Edits to an antibody Fv modelled against a WGR domain-containing protein

Target, a WGR domain-containing protein from a marine sediment metagenome (possibly a single domain of it; residues unprefixed): MTRLVVCRASETDTGNHYHREGEKRFYVTIIRDTRVGFLLGPYSNHQEAVDHVEHGRKLATGADFWADFDSFGTVSLPAEVSKRTVFGS

Starting Fv (heavy chain H: and light chain L:, each numbered sequentially): VH: EVQLVQSGPEVKKPGASIKVSCRASGYTFTKYYITWVRQAPGQGLEWMGWIDPDDGDTNSAQKFQGRVTMTTDTSTSTAYMEVRSLRSDDTAVYYCARGKKTLGFLTDIDYWGQGTLVTVSS VL: DIVMTQSPLSLPVTLGQPASISCRSSRGPRNPRPPSRLNWFQQRPGQSPRRLIHNVSTRASGVPDRFSGSGSRTDFTLKISRVEAEDVGVYYCMQILDELATFGQGTKVEIK

Predicted structure:
Amino acid sequence: MTRLVVCRASETDTGNHYHREGEKRFYVTIIRDTRVGFLLGPYSNHQEAVDHVEHGRKLATGADFWADFDSFGTVSLPAEVSKRTVFGS
Amino acid sequence: EVQLVQSGPEVKKPGASIKVSCRASGYTFTKYYITWVRQAPGQGLEWMGWIDPDDGDTNSAQKFQGRVTMTTDTSTSTAYMEVRSLRSDDTAVYYCARGKKTLGFLTDIDYWGQGTLVTVSS
Amino acid sequence: DIVMTQSPLSLPVTLGQPASISCRSSRGPRNPRPPSRLNWFQQRPGQSPRRLIHNVSTRASGVPDRFSGSGSRTDFTLKISRVEAEDVGVYYCMQILDELATFGQGTKVEIK
């Protein structure tokens, strides 16, 4: 199973081979160095993921206080891509 | 007490495969990675890859991609590492080691198994 | 590819004297804070590696305080303040970056 390296954080473009078609799922992410971790989700719309970014940051910092130095954001993936998250939805 | 107990030494011919086992105890198996490291006689440590027992995800060093398969059996808390198409330069002690998983990232390698000597004799 | 370079590769030391081992990475983390994921391992003759130091400077449980680690980003040092006979072995640094673990070549410490 290939680990995702980076996905574009866009409501209109996912940056994979299905990026302009189909239903999308949205996730809260942590970015450490060149790696992207998936903290929360999936969510059915971008705003729901955005609304959970701060919650994701607090959970991450609680689990690893060094996460305070990481970046947090959102990404979208095609709905057929199933992505495990650290904290669930 | 965290323990990683590996299978015993093996002698193999070139072209064969080897599957090394690593039985974990003393911690929650699915909360940590299992990493694999080898050491050829008189040489240094060489990282091979890790497996996440929680979902079966793996990451292997490029040198080993295509020849190495890592698996786990969560019911027995056992990890396995298989090397196919063995060559004489695959002769080494193979170690499993526990990898700390923090926020889905590998952040540490702490406890090591006793090692498994695999000898590939031509 | 990340390369970890240790210096020296062979380190004969007089009992009771200090020892210092250097480790340099060809690539460091993009964010220089927090501490790097840099470990030191000790491998005594005929044994499995044992973790001495993690996160640059944190001693593992049961490791004597004569061992200390320091450094940042790409340049790291392991020090033994007073070498004892039981410290004979090979010492490895290891960096974790981008989900990859990379070991240095090892430094053989022996009593002269």

All structures and outcomes described here were predicted by computation, and none was measured experimentally.

Trial 1. L:P34L was made in the starting design, the first template, where the CDR-L1 proline lay against W66 and F69 of a target helix. Predicted binding was essentially unchanged. Leucine touched the same rings, and H:W50 came to rest on R35. One aliphatic side chain apparently served as well as the other.

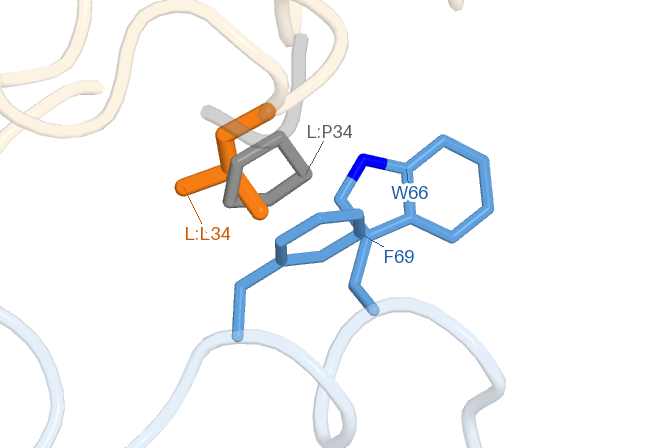
L:P34L beside W66 and F69, with the old side chain gray, the new one orange and target residues blue. These views use one predicted model apiece and draw its polar contacts as dashes; some don't hold up in repeat predictions, and the text doesn't count them.

Trial 2. L:R37S replaced a CDR-L1 arginine that formed a salt bridge with D64 but also sat near the like-charged R32. The variant ranked level with the template. Serine made no lasting target contact, and L:D98 lost its hydrogen bond to the T34 backbone. Relief of repulsion may have offset the lost attractions.

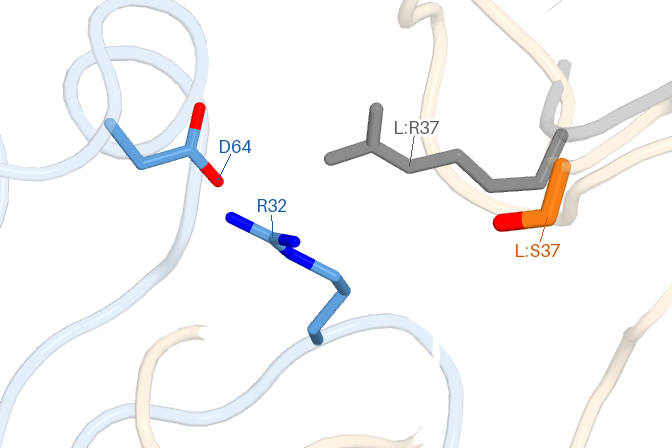
L:R37S with R32 and D64.

Trial 3. L:P35E changed the CDR-L1 proline that rested on W66. Predicted binding stayed about the same. Glutamate also lay against W66, suggesting that its methylene groups could stand in for the proline ring at this stage.

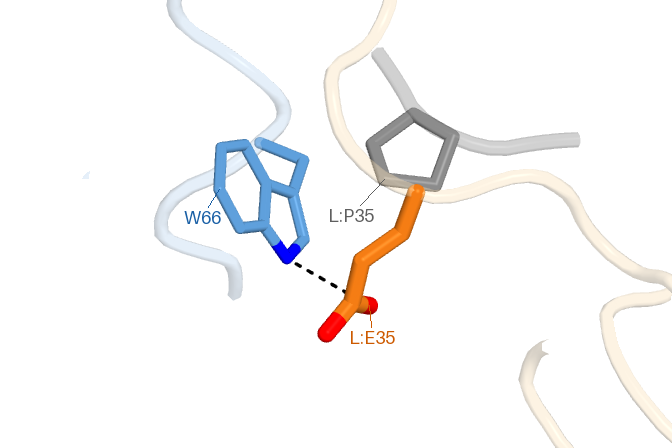
L:P35E with W66.

Trial 4. L:P34R put arginine in place of the proline contacting W66 and F69. Predicted binding was stronger, and the variant became the template. Arginine kept F69, left W66, formed a salt bridge with D70 and lay against R32 despite their shared charge. L:P35 now reached F69, while H:F105 lost contact with V36 and G37. Since leucine had brought no gain, the benefit probably came from a long side chain able to cover an aromatic ring and also reach an acidic residue.

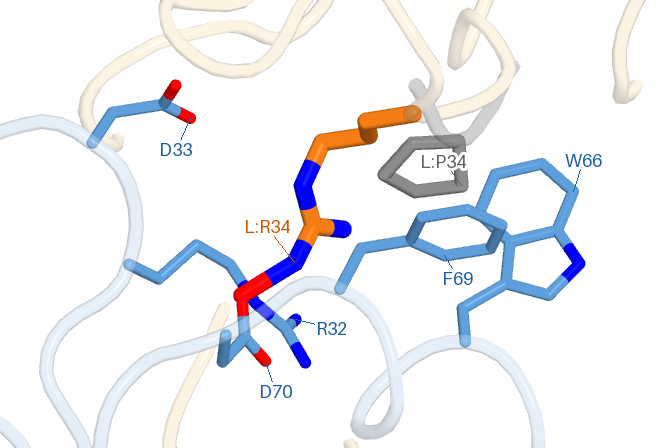
L:P34R with R32, D33, W66, F69 and D70.

Trial 5. L:N55T altered a CDR-L2 asparagine lying against W66. The ranking hardly moved. Threonine preserved the contact, which evidently did not require an amide.

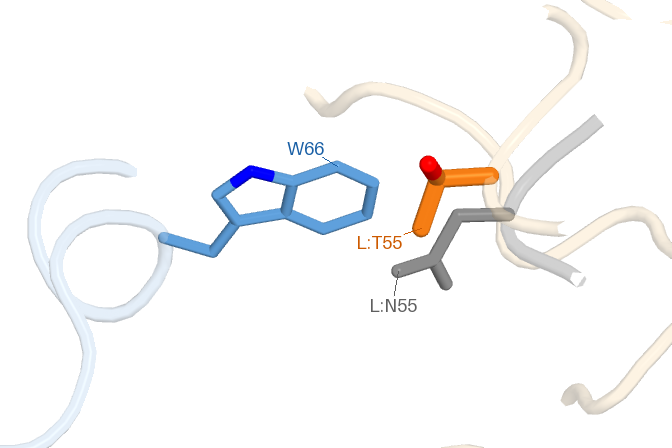
L:N55T with W66.

Trial 6. H:L103V shortened the CDR-H3 leucine that touched A60, D64 and F87. The variant was expected to bind about as well as the template. Valine kept A60 and picked up A63 but no longer reached D64 or F87. The helical alanines seemingly offered an adequate alternative surface for a smaller hydrophobic group.

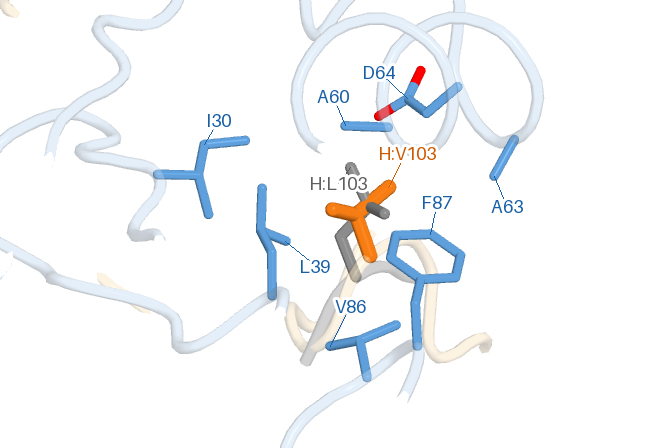
H:L103V with A60, A63, D64, F87 and nearby residues.

Trial 7. H:F105V replaced the CDR-H3 phenylalanine seated on the strand residues I30, R32 and R35. The variant ranked far lower. No reliable bound arrangement was obtained, so its contacts could not be described. Valine was probably too small to cover the isoleucine and arginine side chains as the flat ring had, suggesting that this residue anchored the interface.

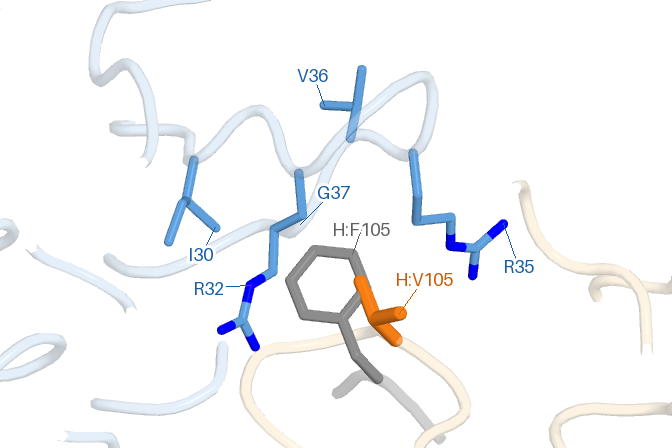
H:F105V with I30, R32, R35, V36 and G37.

Trial 8. L:P35N replaced a proline that by now touched both W66 and F69. Predicted binding was weaker. Asparagine retained only W66, L:R34 switched its salt bridge from D70 to D33, and H:F105 regained V36 and G37. Glutamate had been tolerated before L:R34 was introduced, so the proline may have become important only once it also contacted F69.

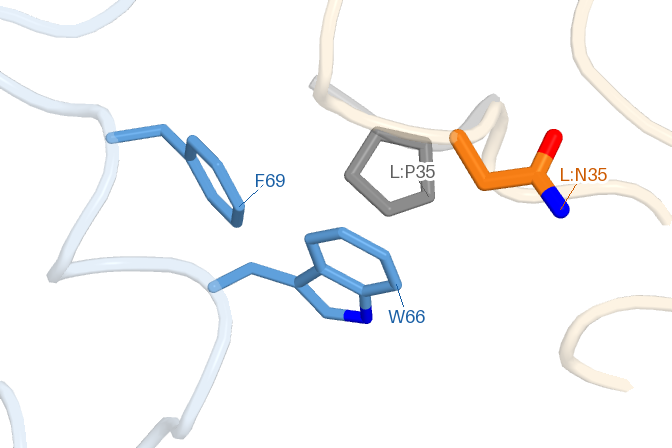
L:P35N with W66 and F69.

Trial 9. H:D54Y exchanged a CDR-H2 aspartate that formed a salt bridge with R84, in a target loop. Predicted binding was similar to that of the template. Tyrosine lay against R84 instead. Aromatic rings pair well with arginine, which may have compensated for the missing charge.

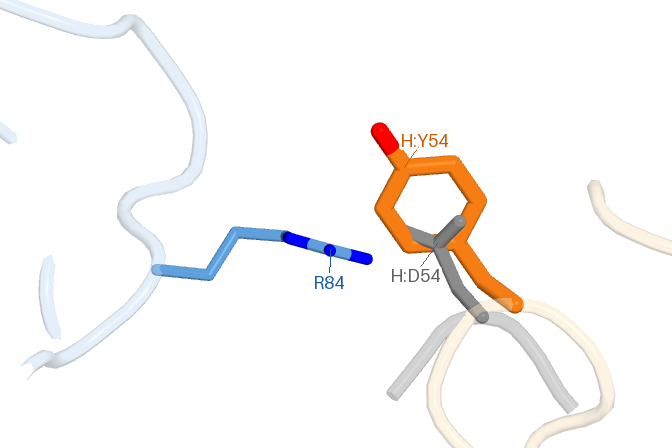
H:D54Y with R84.

Trial 10. L:P35K placed lysine at the site of the proline touching W66 and F69. The variant was expected to be a much weaker binder. Lysine kept W66 but not F69, and L:R34 gained contact with W66. The loss of F69, shared with asparagine, did not explain the larger drop. Adding positive charge to an already arginine-rich loop may have contributed.

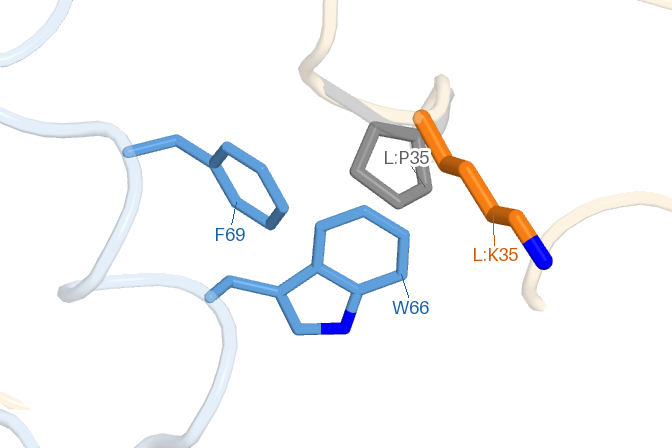
L:P35K with W66 and F69.

Trial 11. L:R30K changed a CDR-L1 arginine that touched the loop residue D33 and hydrogen-bonded to it through its own backbone. The variant ranked alongside the template. Lysine preserved both interactions, consistent with neither depending on the guanidinium group.

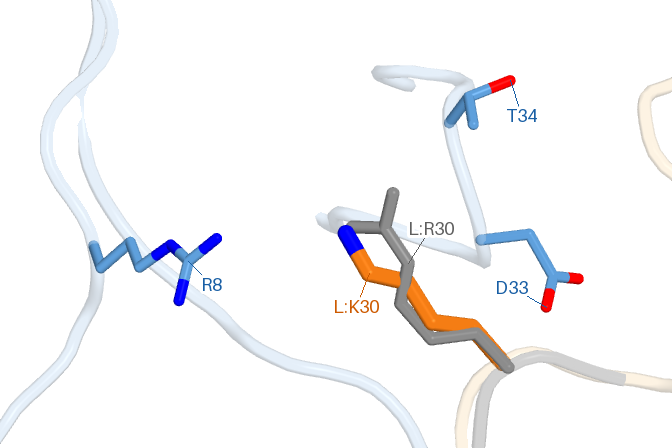
L:R30K with R8, D33 and T34.

Trial 12. H:F105W enlarged the ring resting on I30, R32 and R35. Predicted binding was weaker. Tryptophan kept these contacts and added G37, and H:D55 formed a salt bridge with R84, but L:D98 in CDR-L3 lost its hydrogen bonds and packing with T34. The bulkier ring may have shifted the Fv away from that loop. Together with the valine result, this pointed to a site best matched by phenylalanine's size.

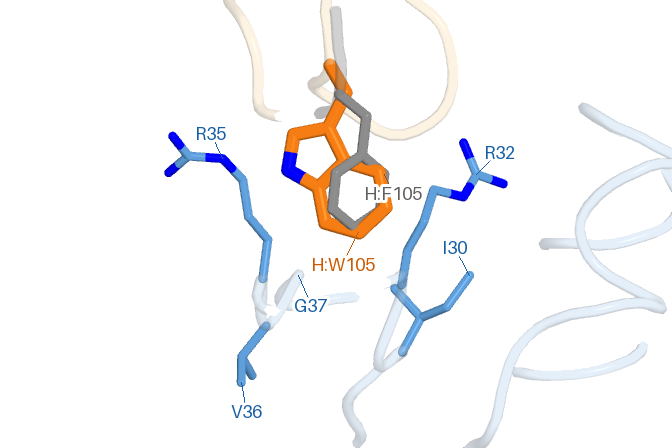
H:F105W with I30, R32, R35, V36 and G37.

Trial 13. H:D55T replaced a CDR-H2 aspartate lying against R84. Predicted binding changed little. Threonine only grazed R84, while L:L97 came into contact with D33. The aspartate's contact appeared to contribute little.

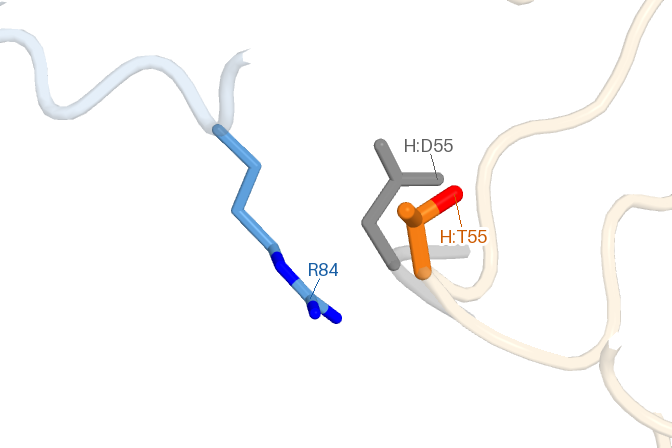
H:D55T with R84.

Trial 14. H:T102S removed a methyl group from the CDR-H3 threonine that rested on D64. The variant ranked higher and was adopted as the template. Serine formed a hydrogen bond with D64, L:L97 touched D33, and L:R37 was no longer close to R32. Without the methyl group, the hydroxyl was probably freer to turn toward the carboxylate. The L:L97 contact was a less likely cause, having appeared without benefit in trial 13.

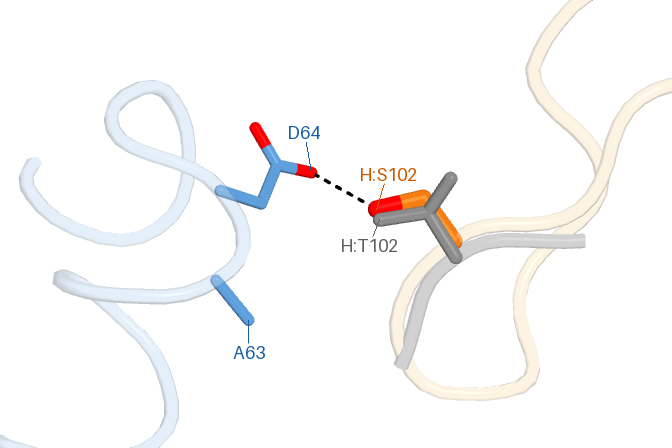
H:T102S with A63 and D64.

Trial 15. L:R30P substituted proline for the arginine that touched D33 and made a backbone hydrogen bond to it. The variant was expected to be a stronger binder and was carried forward as the template. Proline stayed against D33 without the hydrogen bond. L:R34 left R32 and D70, forming a salt bridge with D33 and touching W66, although L:R37 again approached R32. Because lysine had changed little, proline may have helped by stiffening CDR-L1 or lowering its positive charge, letting L:R34 settle away from R32.

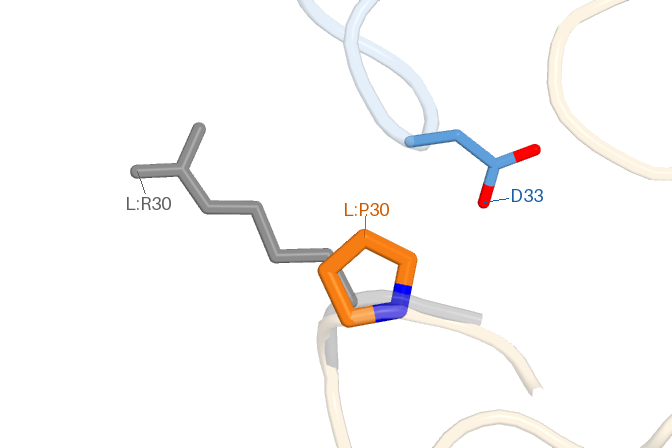
L:R30P with D33.

Trial 16. H:N59E altered a CDR-H2 asparagine that only brushed R35. Predicted binding remained about the same. Glutamate formed a salt bridge with R35, but the cost of stripping water from the charged groups may have cancelled its benefit.

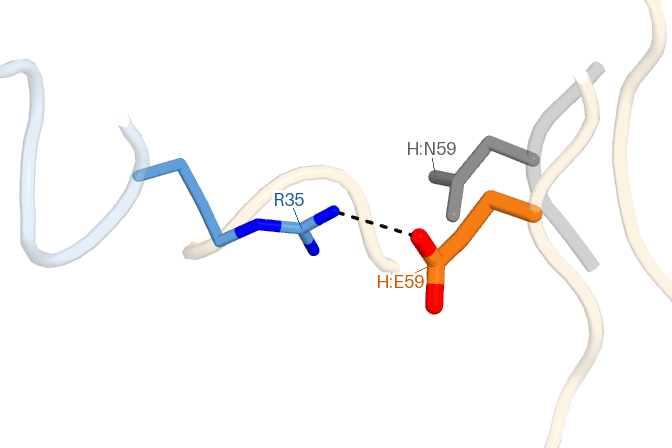
H:N59E with R35.

The best design carried H:T102S + L:R30P + L:P34R. It ranked far higher than the starting Fv, and its interface was predicted with confidence.

Final sequence: VH: EVQLVQSGPEVKKPGASIKVSCRASGYTFTKYYITWVRQAPGQGLEWMGWIDPDDGDTNSAQKFQGRVTMTTDTSTSTAYMEVRSLRSDDTAVYYCARGKKSLGFLTDIDYWGQGTLVTVSS VL: DIVMTQSPLSLPVTLGQPASISCRSSRGPPNPRRPSRLNWFQQRPGQSPRRLIHNVSTRASGVPDRFSGSGSRTDFTLKISRVEAEDVGVYYCMQILDELATFGQGTKVEIK

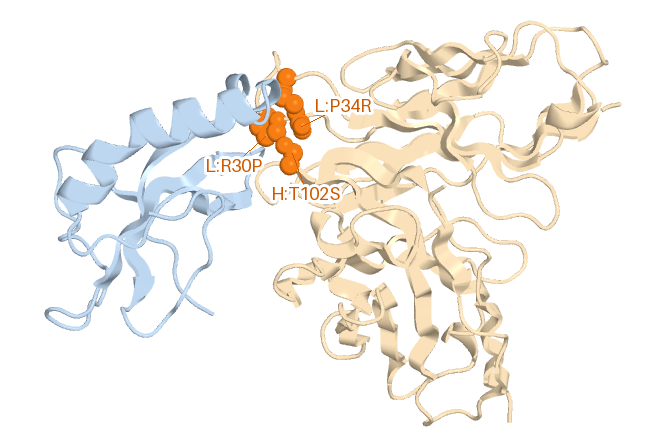
The final complex, with the target pale blue, the binder pale orange and side chains that differ from the start as orange spheres.

Against this target, the predictions favored phenylalanine at H:105 on the I30, R32 and R35 surface, and a small hydroxyl at H:102 to hydrogen-bond with D64. Aliphatic leucine or valine at H:103 suited the patch around A60. In CDR-L1, they favored proline at L:30 against D33, arginine at L:34 to combine aromatic contact with a salt bridge, and proline at L:35 across W66 and F69. The hydrogen bonds from L:D98 to T34 persisted in the final design, although the one to the backbone was dispensable in trial 2.

The models disfavored valine or tryptophan at H:105 and, once L:R34 was present, asparagine or especially lysine at L:35. Salt bridges alone were a poor guide: removing those of L:R37 and H:D54, or adding one at H:59, left predicted binding about the same.